The target was an ImmA/IrrE family metallo-endopeptidase from Micrococcaceae. Its binding site was built around a set of strands, where hydrophobic side chains lay among the charged residues of nearby loops and a helical segment.

Target sequence: MEKLLKAAEDAGIRVLYGSLDGRNGVYYDDLRLIILEQSLTPEMERFTLAHELGHAHHGHRESTPANEMKADEFAAKSLVHEDEYQRAESISESPRFIAQELGLPVRAIEAYWRLKDVLPMATRVGAG

Starting design, a 77-residue minibinder: MKLKKKEEEYEYRDPDGNILRLTVKVDKDGNARLYFYEYSDGSGDPDDDDPDVHVNVSLEELKDILKKNPRRKIRIV

This is the structural model for those sequences.
């Protein structure tokens, strides 16, 4: 959380906690404002903040399916470190196990898998 | 000193037709409650609308939030 809050501060984005009527978070580009649902678990809080920072990074003003996928990918890229992922995967390939080891929701691991699927096949053979 | 209830409305509109409307209510203790209403077609207000998001902030936080994008107020009401 501290690194993500620092990233928001460095980008001039204020982070608040409120009631979002079923959503986990929102980014209002006009106000450079992120609001997180106040009842989130720590794992969801961290992933959601990174997701909303993904919207800020891309300048999204609308929650289209494509924009949501890009925000998830941004969050996974920010939070899933390759060394830690590979270590967890060596113990168990279960996404639930890997997510638990990294302190992230399963959704973060699933978004990370999407990123790996778009990598060139040559990188899969031996890239760190 | 008694703080009067104050309600101000702000509208943020982009070229793609997305609208963010913000209602600000200040309570007697000097705290602000922000109500956010989201519209994606630019056609104006719904007939019956509940806020999509609400949050409580201090007056200092409110001023900072509004300062970051000093767009002109557009009265909806």
């Amino acid at each position: 959380m501290e690194k993500l809050l620092k990233a928001a501060e460095d980008a001039g984005i204020r982070v608040l906690y409120g009631s979002l009527d079923g959503r986990n978070g929102v980014y209002y580009d006009d106000l450079r404002l992120i609001i997180l649902e106040q009842s989130l678990t720590p794992e969801m809080e961290r992933f959601t903040l990174a997701h909303e920072l993904g919207h800020a990074h891309h300048g999204h003003r609308e929650s289209t399916p494509a924009n949501e996928m890009k925000a998830d990918e941004f969050a996974a890229k920010s939070l899933v470190h390759e060394d830690e992922y590979q270590r967890a995967e060596s113990i168990s390939e279960s996404p639930r196990f890997i997510a638990q080891e990294l302190g992230l929701p399963v959704r973060a691991i699933e978004a990370y898998w999407r990123l790996k699927d778009v990598l060139p096949m040559a990188t899969r053979v031996g890239a760190g | 000193m008694k703080l009067k209830k104050k309600e101000e409305e702000y509208e943020y509109r982009d070229p793609d037709g997305n609208i963010l409307r913000l209602t600000v209510k200040v309570d007697k203790d000097g705290n602000a409650r922000l109500y956010f209403y989201e519209y994606s077609d630019g056609s104006g207000d719904p007939d019956d609308d509940d806020p999509d998001v609400h949050v409580n902030v201090s007056l200092e936080e409110l001023k900072d939030i509004l300062k970051k994008n000093p767009r002109r107020k557009i009265r909806i009401v």

All structures and outcomes here were computed, so each statement about binding is a prediction from a modeled interface, not a measurement. Each variant was made from the running best, at first the starting design. Residues belong to the binder unless assigned to the target.

## Variant 1: Y12F and R71S

Y12F with R71S had essentially no predicted effect on affinity, and the starting design stayed. In the first strand, phenylalanine lay against target D30 and L31 just as tyrosine had, suggesting that the hydroxyl was dispensable. Loop position 71 had no lasting contact in either form.

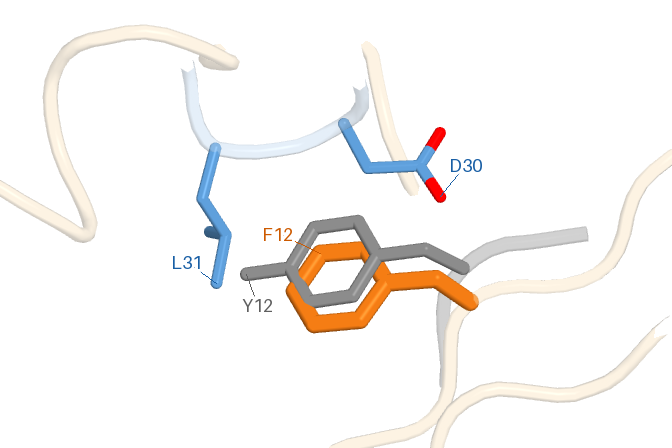
Y12F beside target D30 and L31, with the old side chain gray, the new one orange and target residues blue. Only one of the repeated predictions is pictured each time, with dashes for its possible hydrogen bonds; the text goes by what most predictions agree on, which may be fewer bonds.

## Variant 2: N69S and P70K

The variant with N69S and P70K had higher predicted affinity and became the running best. Loop residue N69 had hydrogen-bonded to the backbone of target D30, whereas serine only grazed target L31. Position 70 never settled against the target, and D14 lost its salt bridge to target R61. These contacts did not explain the gain.

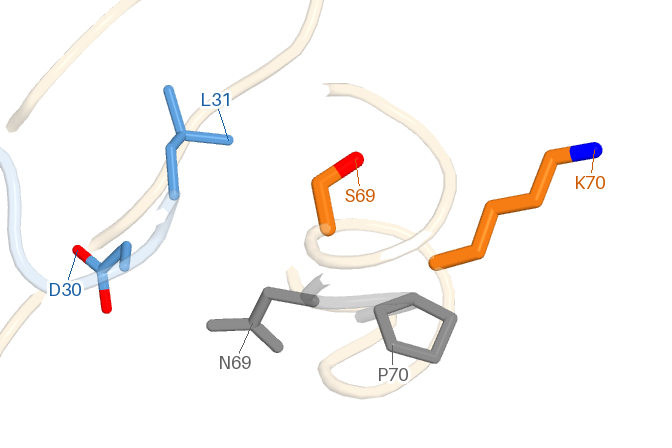
N69S and P70K with target D30 and L31.

## Variant 3: Y12V and P15Y

Predicted binding worsened greatly with Y12V and P15Y, and both were dropped. The smaller V12 kept target L31 but lost target D30. In a loop, Y15 gained a backbone hydrogen bond to target Y27 and packing against target Y27, H55, E62 and S63. However, F36 lost its packing with target L33, and E38 with target Y28, so the new contacts may have come at the expense of existing ones.

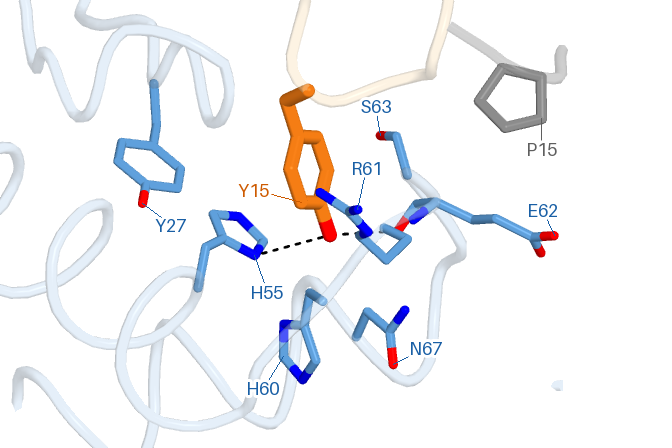
P15Y with target Y27, H55, E62, S63 and neighbors, the old binder laid onto the new pose.

## Variant 4: L22W and E38Q

Relative to the running best, L22W with E38Q greatly weakened the modeled association and was discarded. Tryptophan in the second strand rested on target L31, which leucine had hardly reached. In the third strand, E38 had formed a salt bridge with target R23 and a hydrogen bond with target Y28. Neutral glutamine made neither, a plausible cost, though tryptophan's bulk may also have mattered.

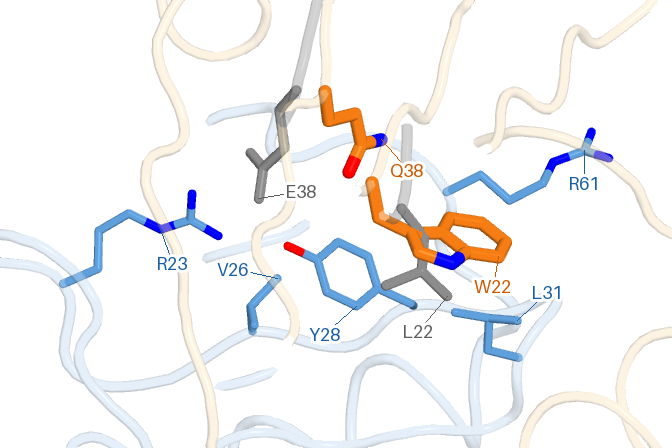
E38Q and L22W with target R23, V26, Y28, L31 and R61.

## Variant 5: D52I and V53D

The predicted effect of D52I with V53D was strongly detrimental, and neither was kept. In the fourth strand, D52 had skimmed the target, while V53 had nestled against target L20 and I35. A carboxylate would probably suit that hydrophobic patch poorly, but the variant could not be placed reliably, leaving its contacts unknown.

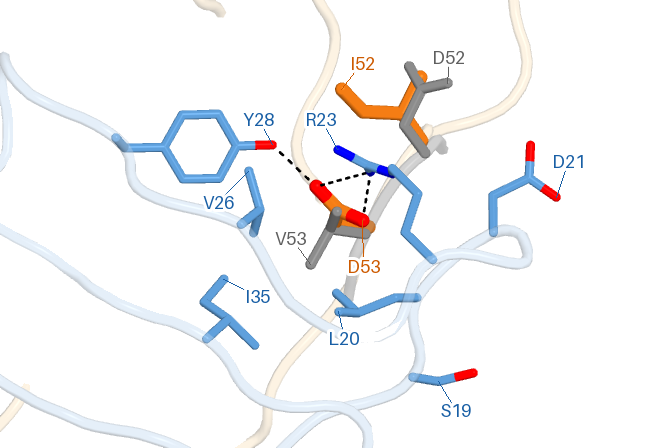
V53D and D52I with target S19, L20, D21, R23, V26, Y28 and I35.

## Variant 6: L20V and I65V

With L20V and I65V, predicted affinity was lower than for the running best, which stayed. V20 in the second strand still met target Y28. In the helix, V65 kept target R14 but exchanged target L31 for L33. Each side chain lost a carbon, which may have loosened the fit.

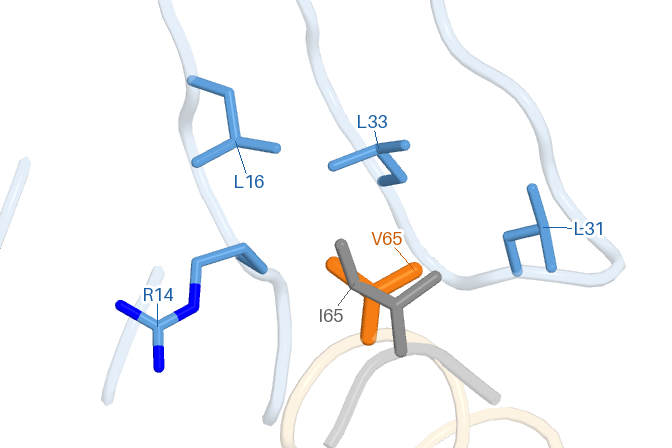
I65V with target R14, L16, L31 and L33.

## Variant 7: P15Y and V55W

The computed binding verdict on P15Y with V55W was far worse, and the pair was dropped. P15 had only brushed target R61, while V55 in the fourth strand had fitted against target L16 and G18. Tryptophan may have been too large there, but no dependable pose emerged, and P15Y could also have been responsible.

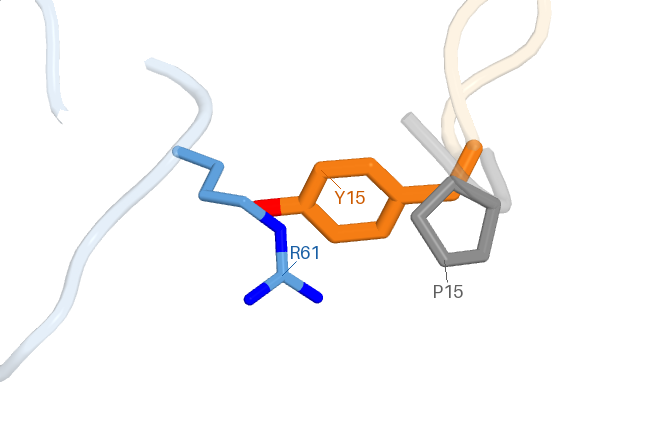
P15Y with target R61, the variant laid onto the earlier design's pose.

## Variant 8: H54T and S69R

Relative to the running best, H54T with S69R strengthened the predicted association, and both were carried forward. T54 preserved the fourth strand's backbone hydrogen bond to target S19 while losing histidine's packing there. The long R69 reached target G12, despite approaching the like-charged target R14. The binder also shifted, bringing V55 onto target I35, I65 onto target L16, and R71 into a hydrogen bond with the backbone of target D29. This reseating may have supplied the gain.

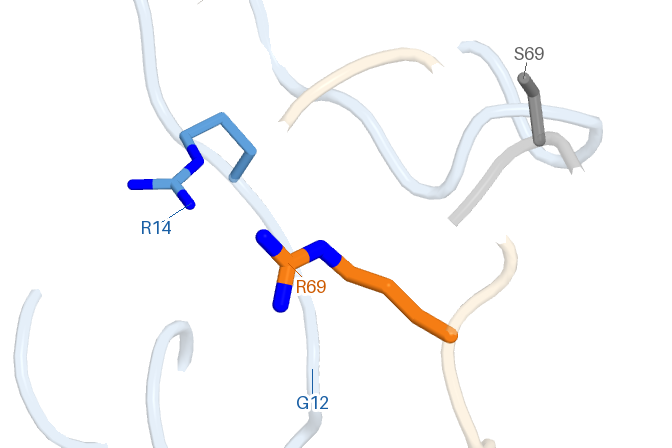
S69R with target G12 and R14, the old binder laid onto the new pose.

## Variant 9: Y12F and V53A

Little effect on affinity was expected from Y12F with V53A, so the running best stood. F12 again held target D30 and L31, while alanine gave up valine's close fit with target L20 and I35. As the pose shifted, the D52 backbone gained a hydrogen bond to target R23, perhaps offsetting that loss.

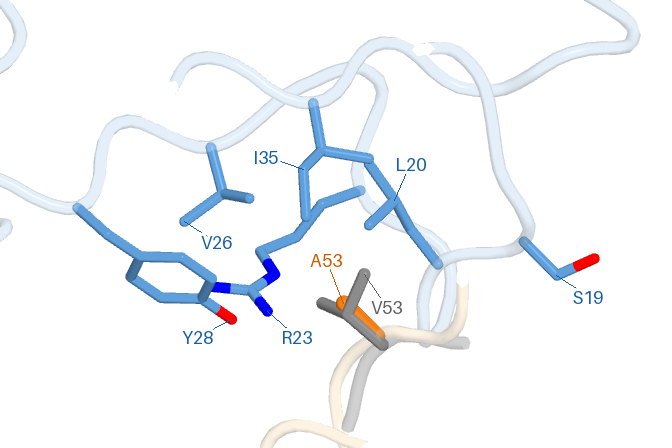
V53A with target S19, L20, R23, V26, Y28 and I35.

## Variant 10: F36T and R71N

The variant with F36T and R71N had lower predicted affinity and was set aside. From the third strand, F36 had spanned target Y28, L31, L33 and I35. Threonine reached only target Y28, though it added a hydrogen bond there. N71 lost arginine's contacts, including a salt bridge to target D29. Either loss could have explained the decline.

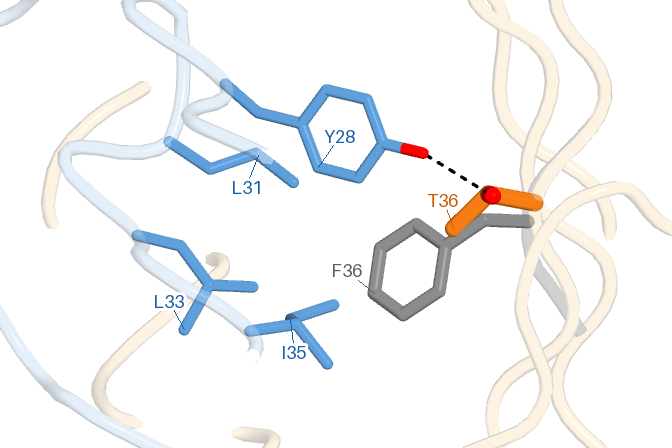
F36T with target Y28, L31, L33 and I35.

## Variant 11: E38Q and R72L

Modeled binding worsened with E38Q and R72L, and neither was retained. Q38 hydrogen-bonded to target R23 but lacked the salt bridge and the contacts with target Y28. Loop position 72 moved from target A11 to target D30 and L31, while Y12 lost target L31 in the shifted pose. The leucine's new packing apparently did not repay these losses.

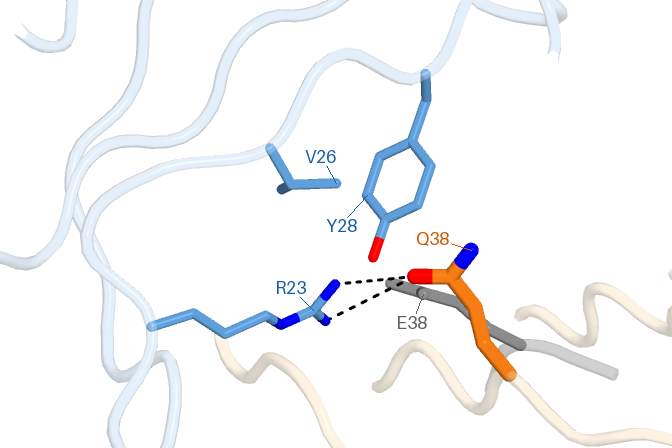
E38Q with target R23, V26 and Y28.

## Variant 12: L20Q and I76T

Compared with the running best, L20Q with I76T sharply weakened the predicted association and was rejected. Q20 scarcely reached target Y28, where leucine had packed. Near the binder's end, T76 lost isoleucine's contacts with target L4, F74 and S78. The pose moved, and Y12 left target D30 and L31. Both changes replaced hydrophobic packing with a polar group, so either may have contributed.

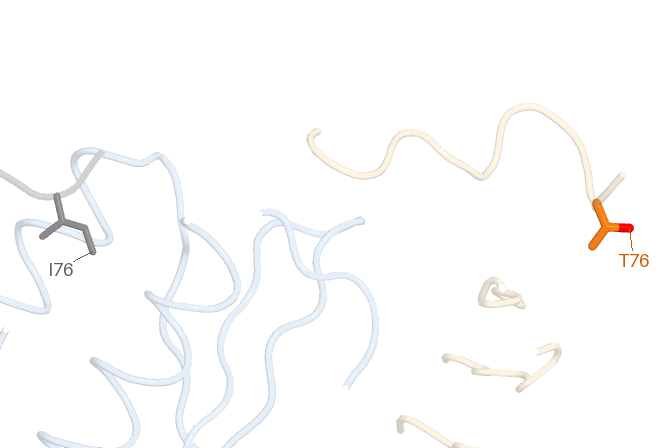
I76T, the old binder laid onto the new pose, with no target residue near enough to draw.

## Variant 13: N18S and E38Q

The expected effect of N18S with E38Q on affinity was detrimental, and the running best remained. The shorter S18 lost the second strand's hydrogen bond to target E62. Q38 still leaned on target Y28, but without glutamate's hydrogen bond or its salt bridge to target R23. E38Q had now fared poorly with three different partners, suggesting that the charge mattered.

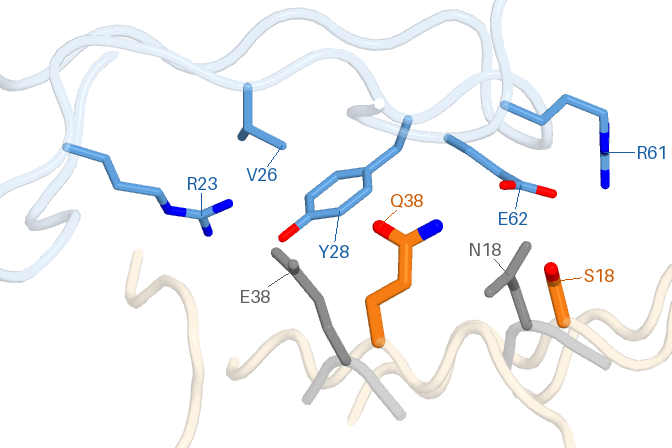
E38Q and N18S with target R23, V26, Y28, R61 and E62.

## Variant 14: Y12F and F36V

Predicted affinity was lower with Y12F and F36V, so both were dropped. F12 kept its usual contacts, but V36 held only target Y28, losing target L31, L33 and I35. Since Y12F had twice appeared in neutral variants, the missing ring at position 36 was the likelier cause.

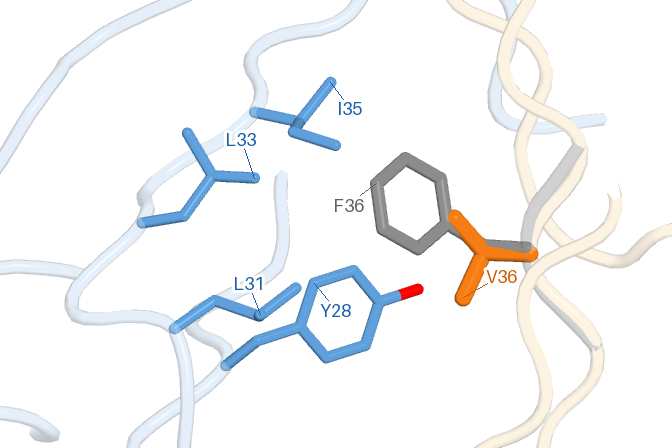
F36V with target Y28, L31, L33 and I35.

## Variant 15: Y39F and V53A

Computed binding improved with Y39F and V53A, making this the running best. Position 39 in the third strand had no persistent target contact before or after. A53 again eased away from target L20 and I35, and the D52 backbone again bonded to target R23. The same trade had brought no gain alongside Y12F, so these contacts did not fully explain the improvement.

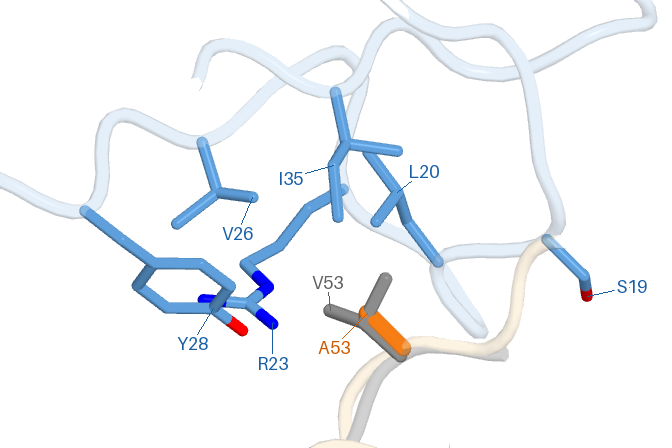
V53A with target S19, L20, R23, V26, Y28 and I35.

## Variant 16: L22I and V57I

Relative to the running best, L22I with V57I weakened the modeled association and was not kept. I22 came just within reach of target L31, and I57 in the fourth strand stayed on target L16. Meanwhile, F36 lost target L31 and V55 lost target L16, as though the new side chains had displaced their neighbors.

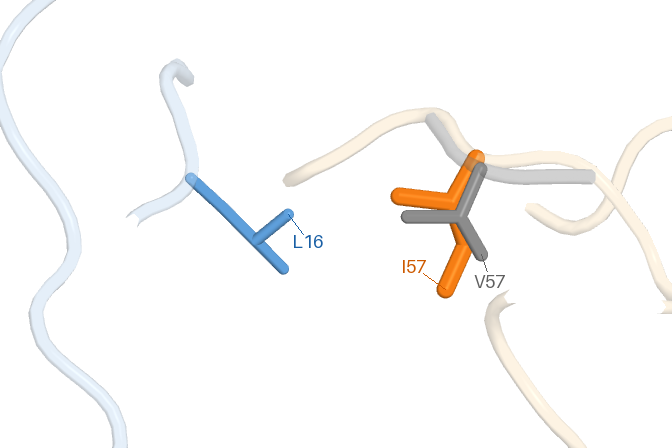
V57I with target L16.

## Variant 17: L22I and G30E

No appreciable effect on affinity was predicted for L22I with G30E, and the running best held. I22 and I65 gained packing against target L31 as F36 lost it, while position 30 formed no stable contact either way. Tolerance of L22I here pointed toward V57I as the previous variant's problem, unless G30E compensated indirectly.

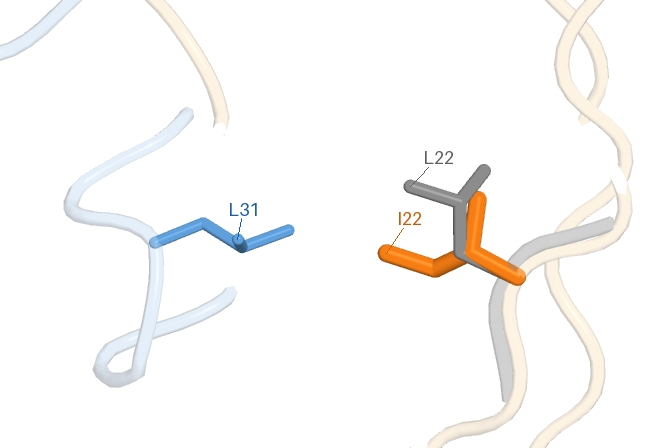
L22I with target L31.

## Variant 18: E38S and T54I

The variant with E38S and T54I had lower predicted affinity and was discarded. I54 maintained the backbone hydrogen bond to target S19. The short, neutral S38 lost the salt bridge to target R23 and only grazed target Y28, while D52 also lost its bond to target R23. This again suggested a need for glutamate's reach and charge.

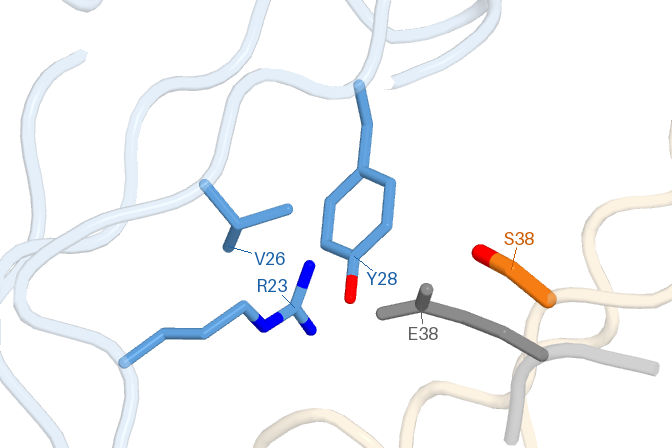
E38S with target R23, V26 and Y28.

## The final design and what the target favored

Variant 15 was the overall best, with a confidently modeled interface and far better predicted binding than the start. It carried Y39F, V53A, H54T, N69R (by way of serine) and P70K.

Final sequence: MKLKKKEEEYEYRDPDGNILRLTVKVDKDGNARLYFYEFSDGSGDPDDDDPDATVNVSLEELKDILKKRKRRKIRIV

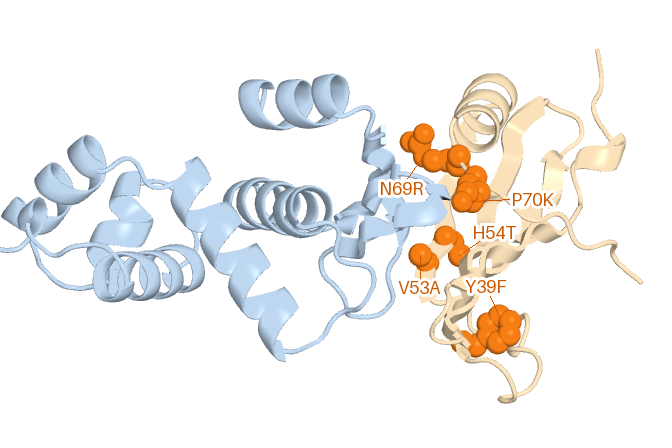
The whole final complex, with the target pale blue, the binder pale orange and side chains that differ from the start as orange spheres.

The predictions favored a binder that covered the target's hydrophobic patch with well-fitted side chains. That meant a broad ring at position 36 across target Y28, L31, L33 and I35, leucine at 20 against target Y28, and tyrosine or phenylalanine at 12 against target D30 and L31. The aliphatic V55, V57 and I65 covered target L16, while alanine sufficed at 53.

Around that patch, the favored design paired E38 with target R23 and Y28, D64 with target R14, and N18 with target E62. Backbone hydrogen bonds joined position 52 to target R23 and position 54 to target S19, the latter with every side chain tried there.

Because changes came in pairs, lessons about single positions remained inferences. Within that limit, the predictions favored avoiding a small residue at 36, a neutral one at 38, polar replacements at 20 and 76, a charge at 53, and extra bulk at 55 or 57 or tyrosine at 15.